# Mutating a minibinder against a Pseudomonas Ig-like domain-containing protein

Our target is an Ig-like domain-containing protein from Pseudomonas, possibly just one domain of it: MELRVTEVLKQPYPQLQARILKVSPASSTVECPEEGSALTFTPETRDYQRTLPRRQWPTKGQSVRVDYRYLDGLCKGDGHSYECRIKHYPIGTP

We start from this 87-residue minibinder: GGPFTFEYFGKYKNYSIEIVIEYDEEEGKPEINLAIKNIPESEARPAVEEIIDMTFDFLREKYPGVSKSDTSVSVEVNGKPFNFKLQ

Here is the predicted structure of the unmutated complex.
Amino acid sequence: MELRVTEVLKQPYPQLQARILKVSPASSTVECPEEGSALTFTPETRDYQRTLPRRQWPTKGQSVRVDYRYLDGLCKGDGHSYECRIKHYPIGTP
Amino acid sequence: GGPFTFEYFGKYKNYSIEIVIEYDEEEGKPEINLAIKNIPESEARPAVEEIIDMTFDFLREKYPGVSKSDTSVSVEVNGKPFNFKLQ
Repeated sequence: MELRVTEVLKQPYPQLQARILKVSPASSTVECPEEGSALTFTPETRDYQRTLPRRQWPTKGQSVRVDYRYLDGLCKGDGHSYECRIKHYPIGTP
Repeated sequence: GGPFTFEYFGKYKNYSIEIVIEYDEEEGKPEINLAIKNIPESEARPAVEEIIDMTFDFLREKYPGVSKSDTSVSVEVNGKPFNFKLQ
């Protein structure tokens, strides 16, 4: 996915807020978010380090490419079971 | 709220994984349990780091007050305990 950074958040912990500009599914069976949708994430390095160093973070108005990965599982809470998704957005090559 | 759990059993890339989260905001600390099977040893640490990172981000999205220092992580790779600390 290609994203446009819309905000850099500091609370409750440092995150990026971004809008999806372009989605390129890896296969026809991969479900992807819609273009134009917003997302919030912590930027990570391509080698799966936990956090991209702050000086390397994209800033508001910049574009960044990320991969979209997910695991669909079962959540239980407040007496209910429901489908839920773990989402992960590793930084791709510029 | 009461206790929260998350369960995933399935494939991730070419390996079989099991993820279980257990958390009760009122009574305890978050627990993350990961088991990975059928993974080459050279791929294990990067895969564990990636999967645990995704899993903790999911938990923190639902519960913004959760910290890494308070989260218990237990990992098993190919049937053996795997040494990992969330950072």

All the structures here are computed, so every effect on binding is a prediction rather than a measurement.

Let's look at the site. The binder's first strand pairs with a target strand, with backbone hydrogen bonds from Thr5 and Glu7 to target Lys76 and Leu74. Binder Phe4, Phe6 and Tyr8, joined by Met54 and Phe58 from the first helix, cover a largely nonpolar patch that includes target Leu71, Cys75, Cys84 and Ile86. Around it lie the target's Tyr13, Glu44, Tyr48 and Arg69.

In each round, a script makes mutations in the best binder so far, which we call the parent sequence.

## Round 1: p.Met54Glu/p.Leu86Ile

On the binder's helix, Met54 rests against target Leu71, Ile86 and His88, while binder Leu86, in a loop, has no lasting contact. Predicted binding is reduced. The model cannot place this variant reliably, so we have no new contacts to read. A charge on a nonpolar patch is the likely problem, though the two mutations cannot be separated.

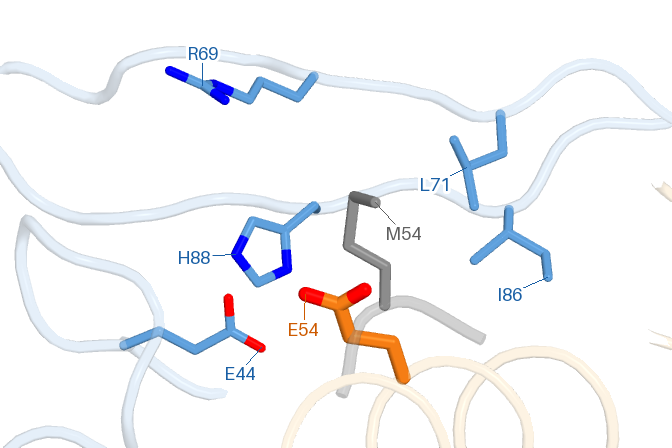
Here p.Met54Glu appears near target Leu71, Ile86 and His88, with the old side chain gray, the new one orange and target residues blue. In every panel, a dashed line is a polar contact in that particular model; the text follows the consensus of the predictions, so the two can differ.

## Round 2: p.Met54Leu/p.Thr55Tyr

These helix neighbors both touch target Ile86, and Met54 also reaches Leu71 and His88. The variant is far inferior by the score, and its placement is uncertain. Leucine stays nonpolar but is branched and shorter than methionine, while tyrosine is much larger than threonine. Either could spoil the fit.

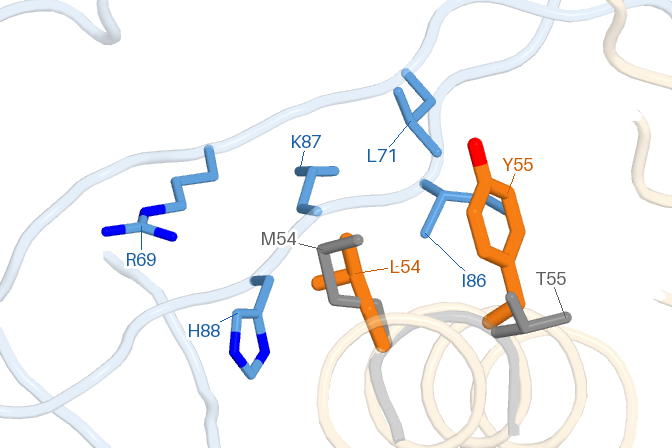
We see p.Met54Leu/p.Thr55Tyr laid onto the parent's pose, beside target Leu71, Ile86 and His88.

## Round 3: p.Thr5Pro/p.Tyr8Phe

Now we move to the first strand, where Thr5 pairs with the backbone of target Lys76 and Tyr8 lies against target Leu71 and Asp72. These mutations are expected to reduce affinity, and no dependable complex emerges. Proline lacks the amide hydrogen and suits strands poorly, so it may disturb the pairing. The missing tyrosine hydroxyl may also matter.

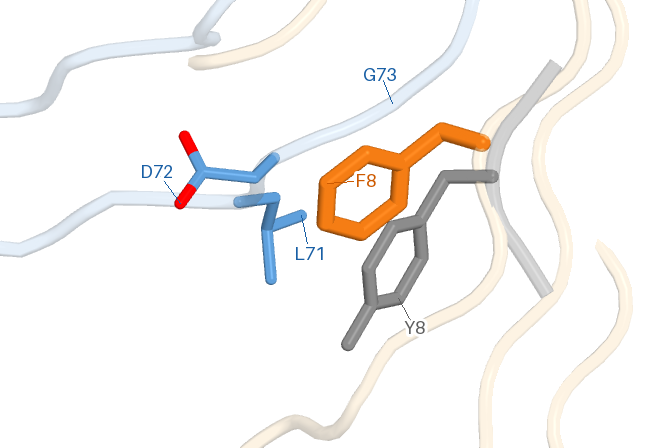
An overlay on the parent's pose shows p.Tyr8Phe with target Leu71, Asp72 and Gly73.

## Round 4: p.Tyr8His/p.Phe58Glu

Two binder rings change together: Tyr8, beside target Leu71 and Asp72, and the helix's Phe58, over target Cys84, Arg85 and Ile86. By the model, the variant is much less likely to bind, and it has no clear position on the target. Both replacements are smaller and more polar, which probably leaves the patch poorly covered.

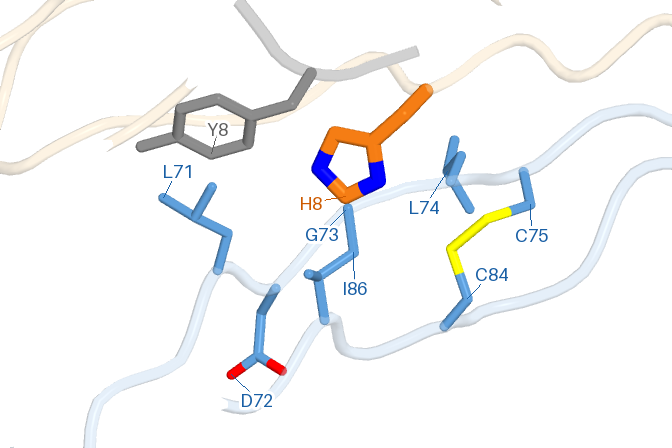
This view shows p.Tyr8His with target Leu71 through Cys75, Cys84 and Ile86.

## Round 5: p.Lys13Tyr/p.Arg60His

Lys13, in a binder loop, sits near another positive charge, target Arg69. On the helix, Arg60 leans on target Tyr13. The pair is inferior by the score, with no trustworthy pose. Removing a repulsion might have helped, but the contacts do not explain this result or tell us which mutation is responsible.

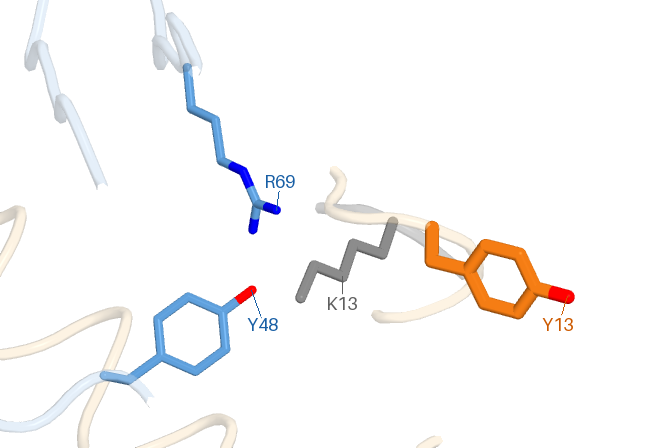
Placed on the parent's pose, p.Lys13Tyr is drawn with target Tyr48 and Arg69.

## Round 6: p.Tyr8Phe/p.Lys11Arg

Back on the first strand, Tyr8 contacts target Leu71 and Asp72, and Lys11 only grazes that leucine. Predicted binding is greatly reduced, and the docking becomes uncertain. Both rounds with phenylalanine at position 8 lose ground, which suggests a role for the hydroxyl. Still, we see no hydrogen bond from it, and each round carries a second mutation.

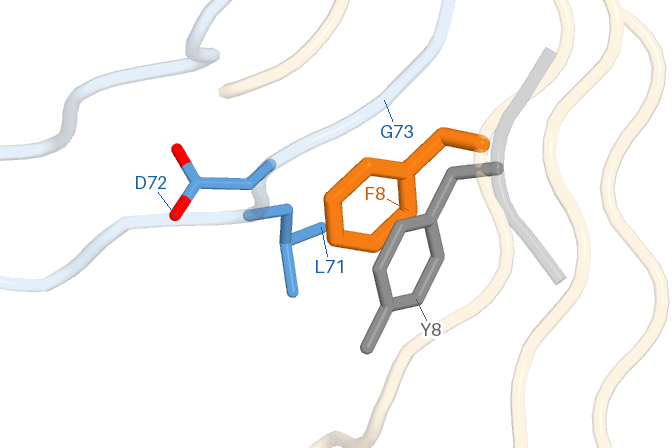
Target Leu71, Asp72 and Gly73 accompany p.Tyr8Phe, superimposed on the parent's pose.

## Round 7: p.Tyr8Val/p.Arg60Lys

Here the ring against target Leu71 and Asp72 becomes valine, and the arginine against target Tyr13 becomes lysine. This is expected to reduce affinity sharply. The model offers no reliable arrangement. Valine suits a strand, but it may be too short to cover what tyrosine covers, and we cannot rule out an effect of the lysine.

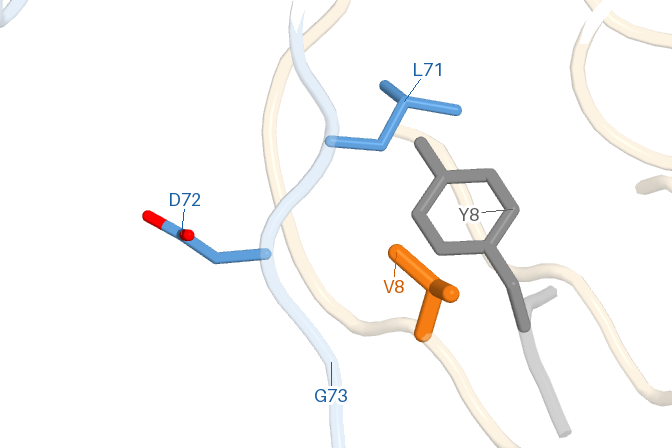
Here is p.Tyr8Val beside target Leu71, Asp72 and Gly73.

## Round 8: p.Phe58Leu/p.Leu86Tyr

Binder Phe58 spans target Cys84, Arg85 and Ile86, whereas binder Leu86 has no regular partner. The variant is far inferior by the score and cannot be placed with confidence. If position 58 is responsible, being nonpolar is not enough there, and the broad, flat ring may be what fits.

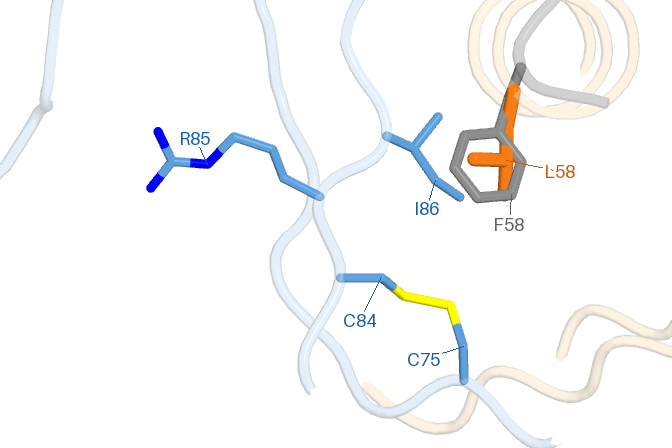
We see p.Phe58Leu with target Cys75, Cys84, Arg85 and Ile86.

## Round 9: p.Asp57Ala/p.Phe58Asn

On the helix, Asp57 lies close to target Glu44, acid beside acid, and Phe58 covers target Cys84 through Ile86. Predicted binding is strongly reduced, leaving no credible pose. Any relief of repulsion is plausibly outweighed by trading the ring for a small polar amide, although the aspartate could be useful too.

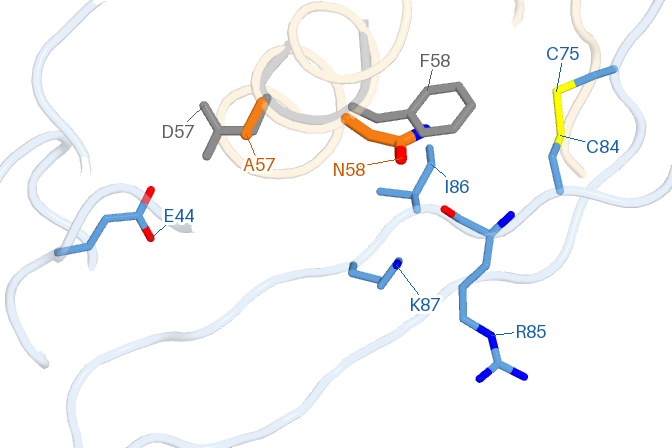
Overlaid on the parent's pose, p.Asp57Ala/p.Phe58Asn appears with target Glu44 and Cys84 through Lys87.

## Round 10: p.Lys62Asn/p.Leu86Lys

Lys62, on the helix, hydrogen-bonds to target Tyr82, and binder Leu86 makes no consistent contact. By the model, this variant is less likely to bind, and its position is unresolved. Asparagine changes the length and charge at 62, and lysine at 86 might unsettle the binder itself, but the cause remains open.

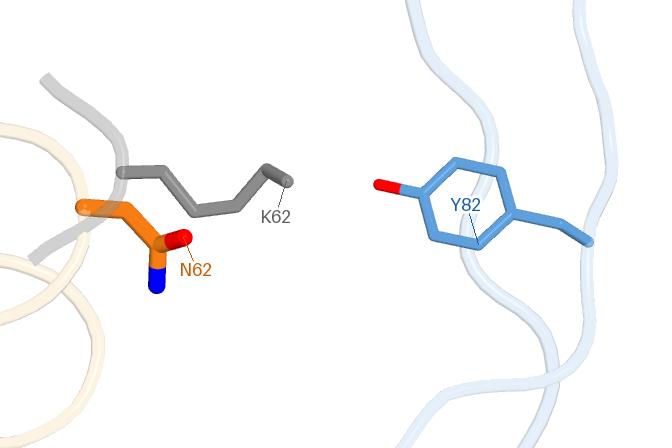
This close-up pairs p.Lys62Asn with target Tyr82.

## Round 11: p.Glu50Ser/p.Ser69Lys

The helix's Glu50 touches target Tyr48 and His88 and forms a salt bridge with target Arg69. Binder Ser69, in a loop, has no stable contact. Predicted binding is improved, and this variant replaces the starting design as the parent sequence.

Ser50 hydrogen-bonds to the backbone of target Tyr48 and touches Gln49, while binder Lys69 finds no steady partner. Elsewhere, binder Tyr12 settles against target Tyr48, and binder Lys13 exchanges its closeness to target Arg69 for a hydrogen bond to the backbone of target Asp47. Perhaps the smaller serine lets this target loop fit better, repaying the lost salt bridge, though neither mutation is tested alone.

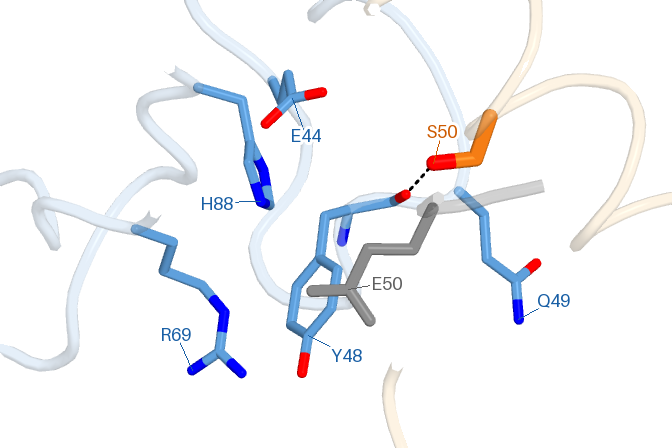
Here p.Glu50Ser is shown among target Glu44, Tyr48, Gln49, Arg69 and His88.

## Round 12: p.Arg60His/p.Lys62His

Toward the end of the helix, Arg60 rests on target Tyr13 and Lys62 hydrogen-bonds to target Tyr82. The pair is expected to enhance affinity greatly, and both mutations join the parent sequence.

His60 lies against both Pro12 and Tyr13 of the target, while His62 keeps no persistent contact. Binder Tyr12 gains target His88. Binder Pro46 shifts from target Gln49 to Arg50, and binder Ser50 also meets that arginine, giving up its hydrogen bond to target Tyr48.

A compact ring may suit the target's proline and tyrosine. But remember that His60 also appears in round 5, where predicted binding falls, so its value may depend on the accompanying mutations, or His62 may contribute. The bond to target Tyr82 appears dispensable.

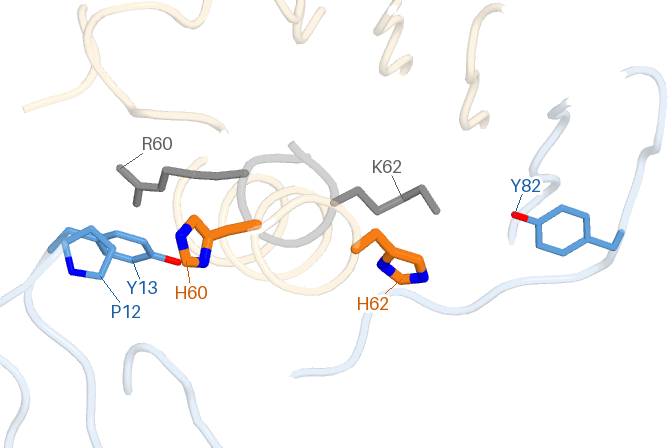
We see p.Arg60His/p.Lys62His with target Pro12, Tyr13 and Tyr82.

## Round 13: p.Phe4Tyr/p.Glu7Met

On the first strand, Phe4 covers target Cys75, and Glu7 pairs with the backbone of target Leu74. Against the new parent sequence, the variant is far inferior by the score and lacks a convincing pose. An added hydroxyl may fit poorly by the cysteine. Methionine can make the same backbone bond as glutamate, so that contact alone does not explain the loss.

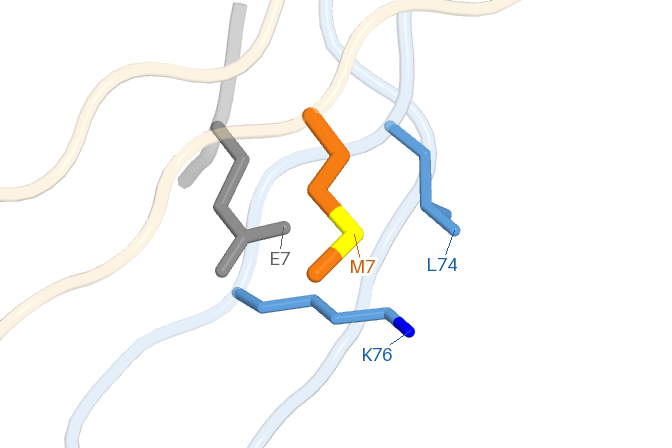
This view shows p.Glu7Met with target Leu74 and Lys76.

## Round 14: p.Lys11Tyr/p.Phe56Met

The strand's Lys11 brushes target Leu71, and the helix's Phe56 sits against target Tyr13. By the model, the variant is much less likely to bind. Yet Tyr11 still skims the leucine, and Met56 keeps the tyrosine contact and adds a hydrogen bond to it through its own backbone. Losing ring-to-ring packing might matter, but the contacts do not account for so large a drop.

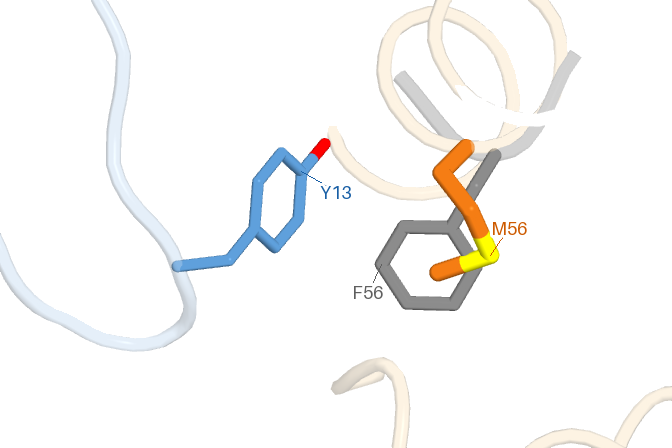
Here is p.Phe56Met next to target Tyr13.

## Round 15: p.Lys13Ala/p.Tyr15Phe

In the parent sequence, Lys13 hydrogen-bonds to the backbone of target Asp47 and lies along target Tyr48. Tyr15, on the binder's second strand, only just reaches target Gln49. Predicted binding is greatly reduced, with no reliable placement. Alanine cannot reproduce the lysine's reach or side-chain hydrogen bonding, which seems the likelier cause, although position 15 may share in it.

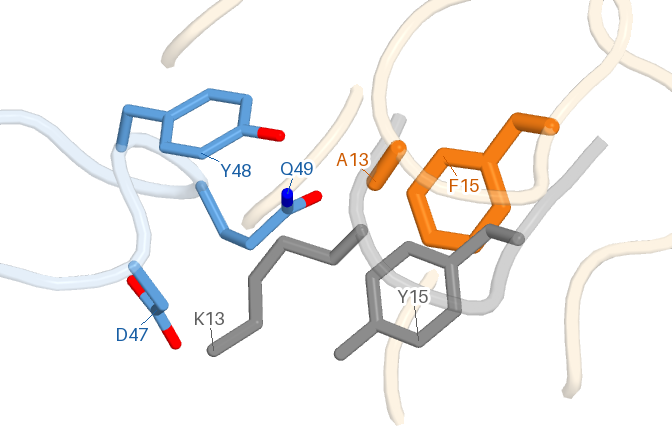
Target Asp47, Tyr48 and Gln49 are drawn with p.Lys13Ala/p.Tyr15Phe.

## Round 16: p.Phe4Arg/p.Tyr12Phe

Phe4 rests on target Cys75. Further along the strand, Tyr12 nestles among target Tyr48, Leu71 and His88, hydrogen-bonding to Glu44 and the Tyr48 backbone. The mutations are expected to reduce affinity severely, and the complex is no longer well defined. Arginine brings charge to a nonpolar contact, and phenylalanine has no hydroxyl to offer, so either could be costly.

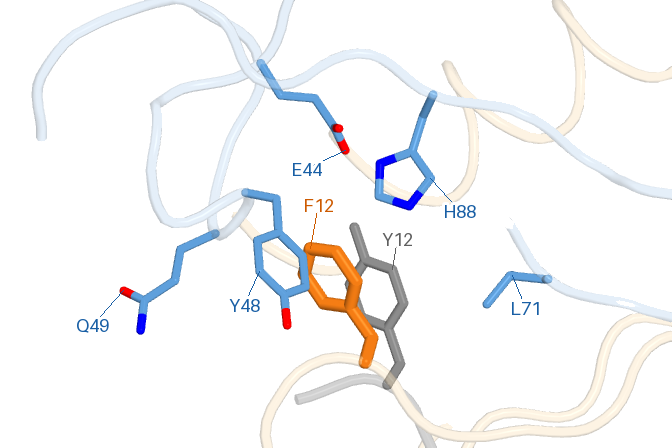
Laid onto the parent's pose, p.Tyr12Phe appears with target Glu44, Tyr48, Leu71 and His88.

## The design with p.Glu50Ser/p.Arg60His/p.Lys62His/p.Ser69Lys

The best design overall comes from round 12 and is far superior to the start by the score: GGPFTFEYFGKYKNYSIEIVIEYDEEEGKPEINLAIKNIPESEARPAVESIIDMTFDFLHEHYPGVSKKDTSVSVEVNGKPFNFKLQ

Its interface is modelled with confidence. Notice the binder's two aspartates that begin near target Glu44: Asp53 now hydrogen-bonds to target Thr51, and Asp57 to target Tyr13, Gln15 and Thr42. Residues can gain new roles without being mutated.

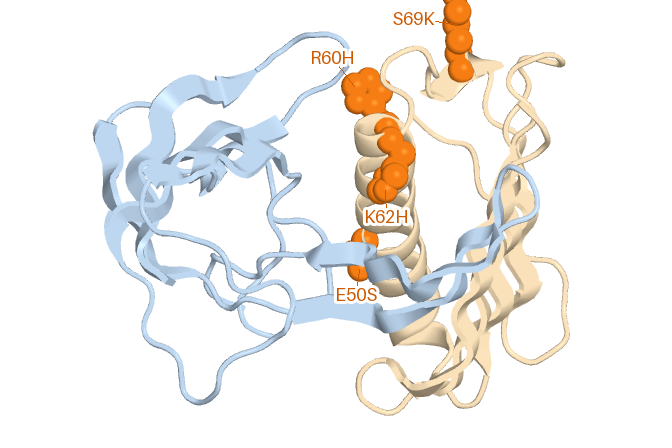
The whole final complex shows the target in pale blue and the binder in pale orange, with side chains that differ from the start as orange spheres.

So what does this target want? Because mutations come in pairs, our reading of each position is an inference. The predictions favor a binder strand that pairs through positions 5 and 7, with aromatic Phe4, Phe6, Tyr8 and Phe58 and flexible Met54 covering the nonpolar patch. Around that core, they favor binder Tyr12 and Lys13 hydrogen-bonding to the target's Glu44 to Tyr48 loop, aspartates at 53 and 57, a small serine at 50, and the rings of Phe56 and His60 against target Tyr13.

They disfavor charged or smaller side chains on the patch, extra bulk at binder position 55 and proline in the paired strand, and they suggest caution even over adding or removing a ring's hydroxyl. A salt bridge or hydrogen bond at the rim, however, can be given up when the surrounding contacts are predicted to improve.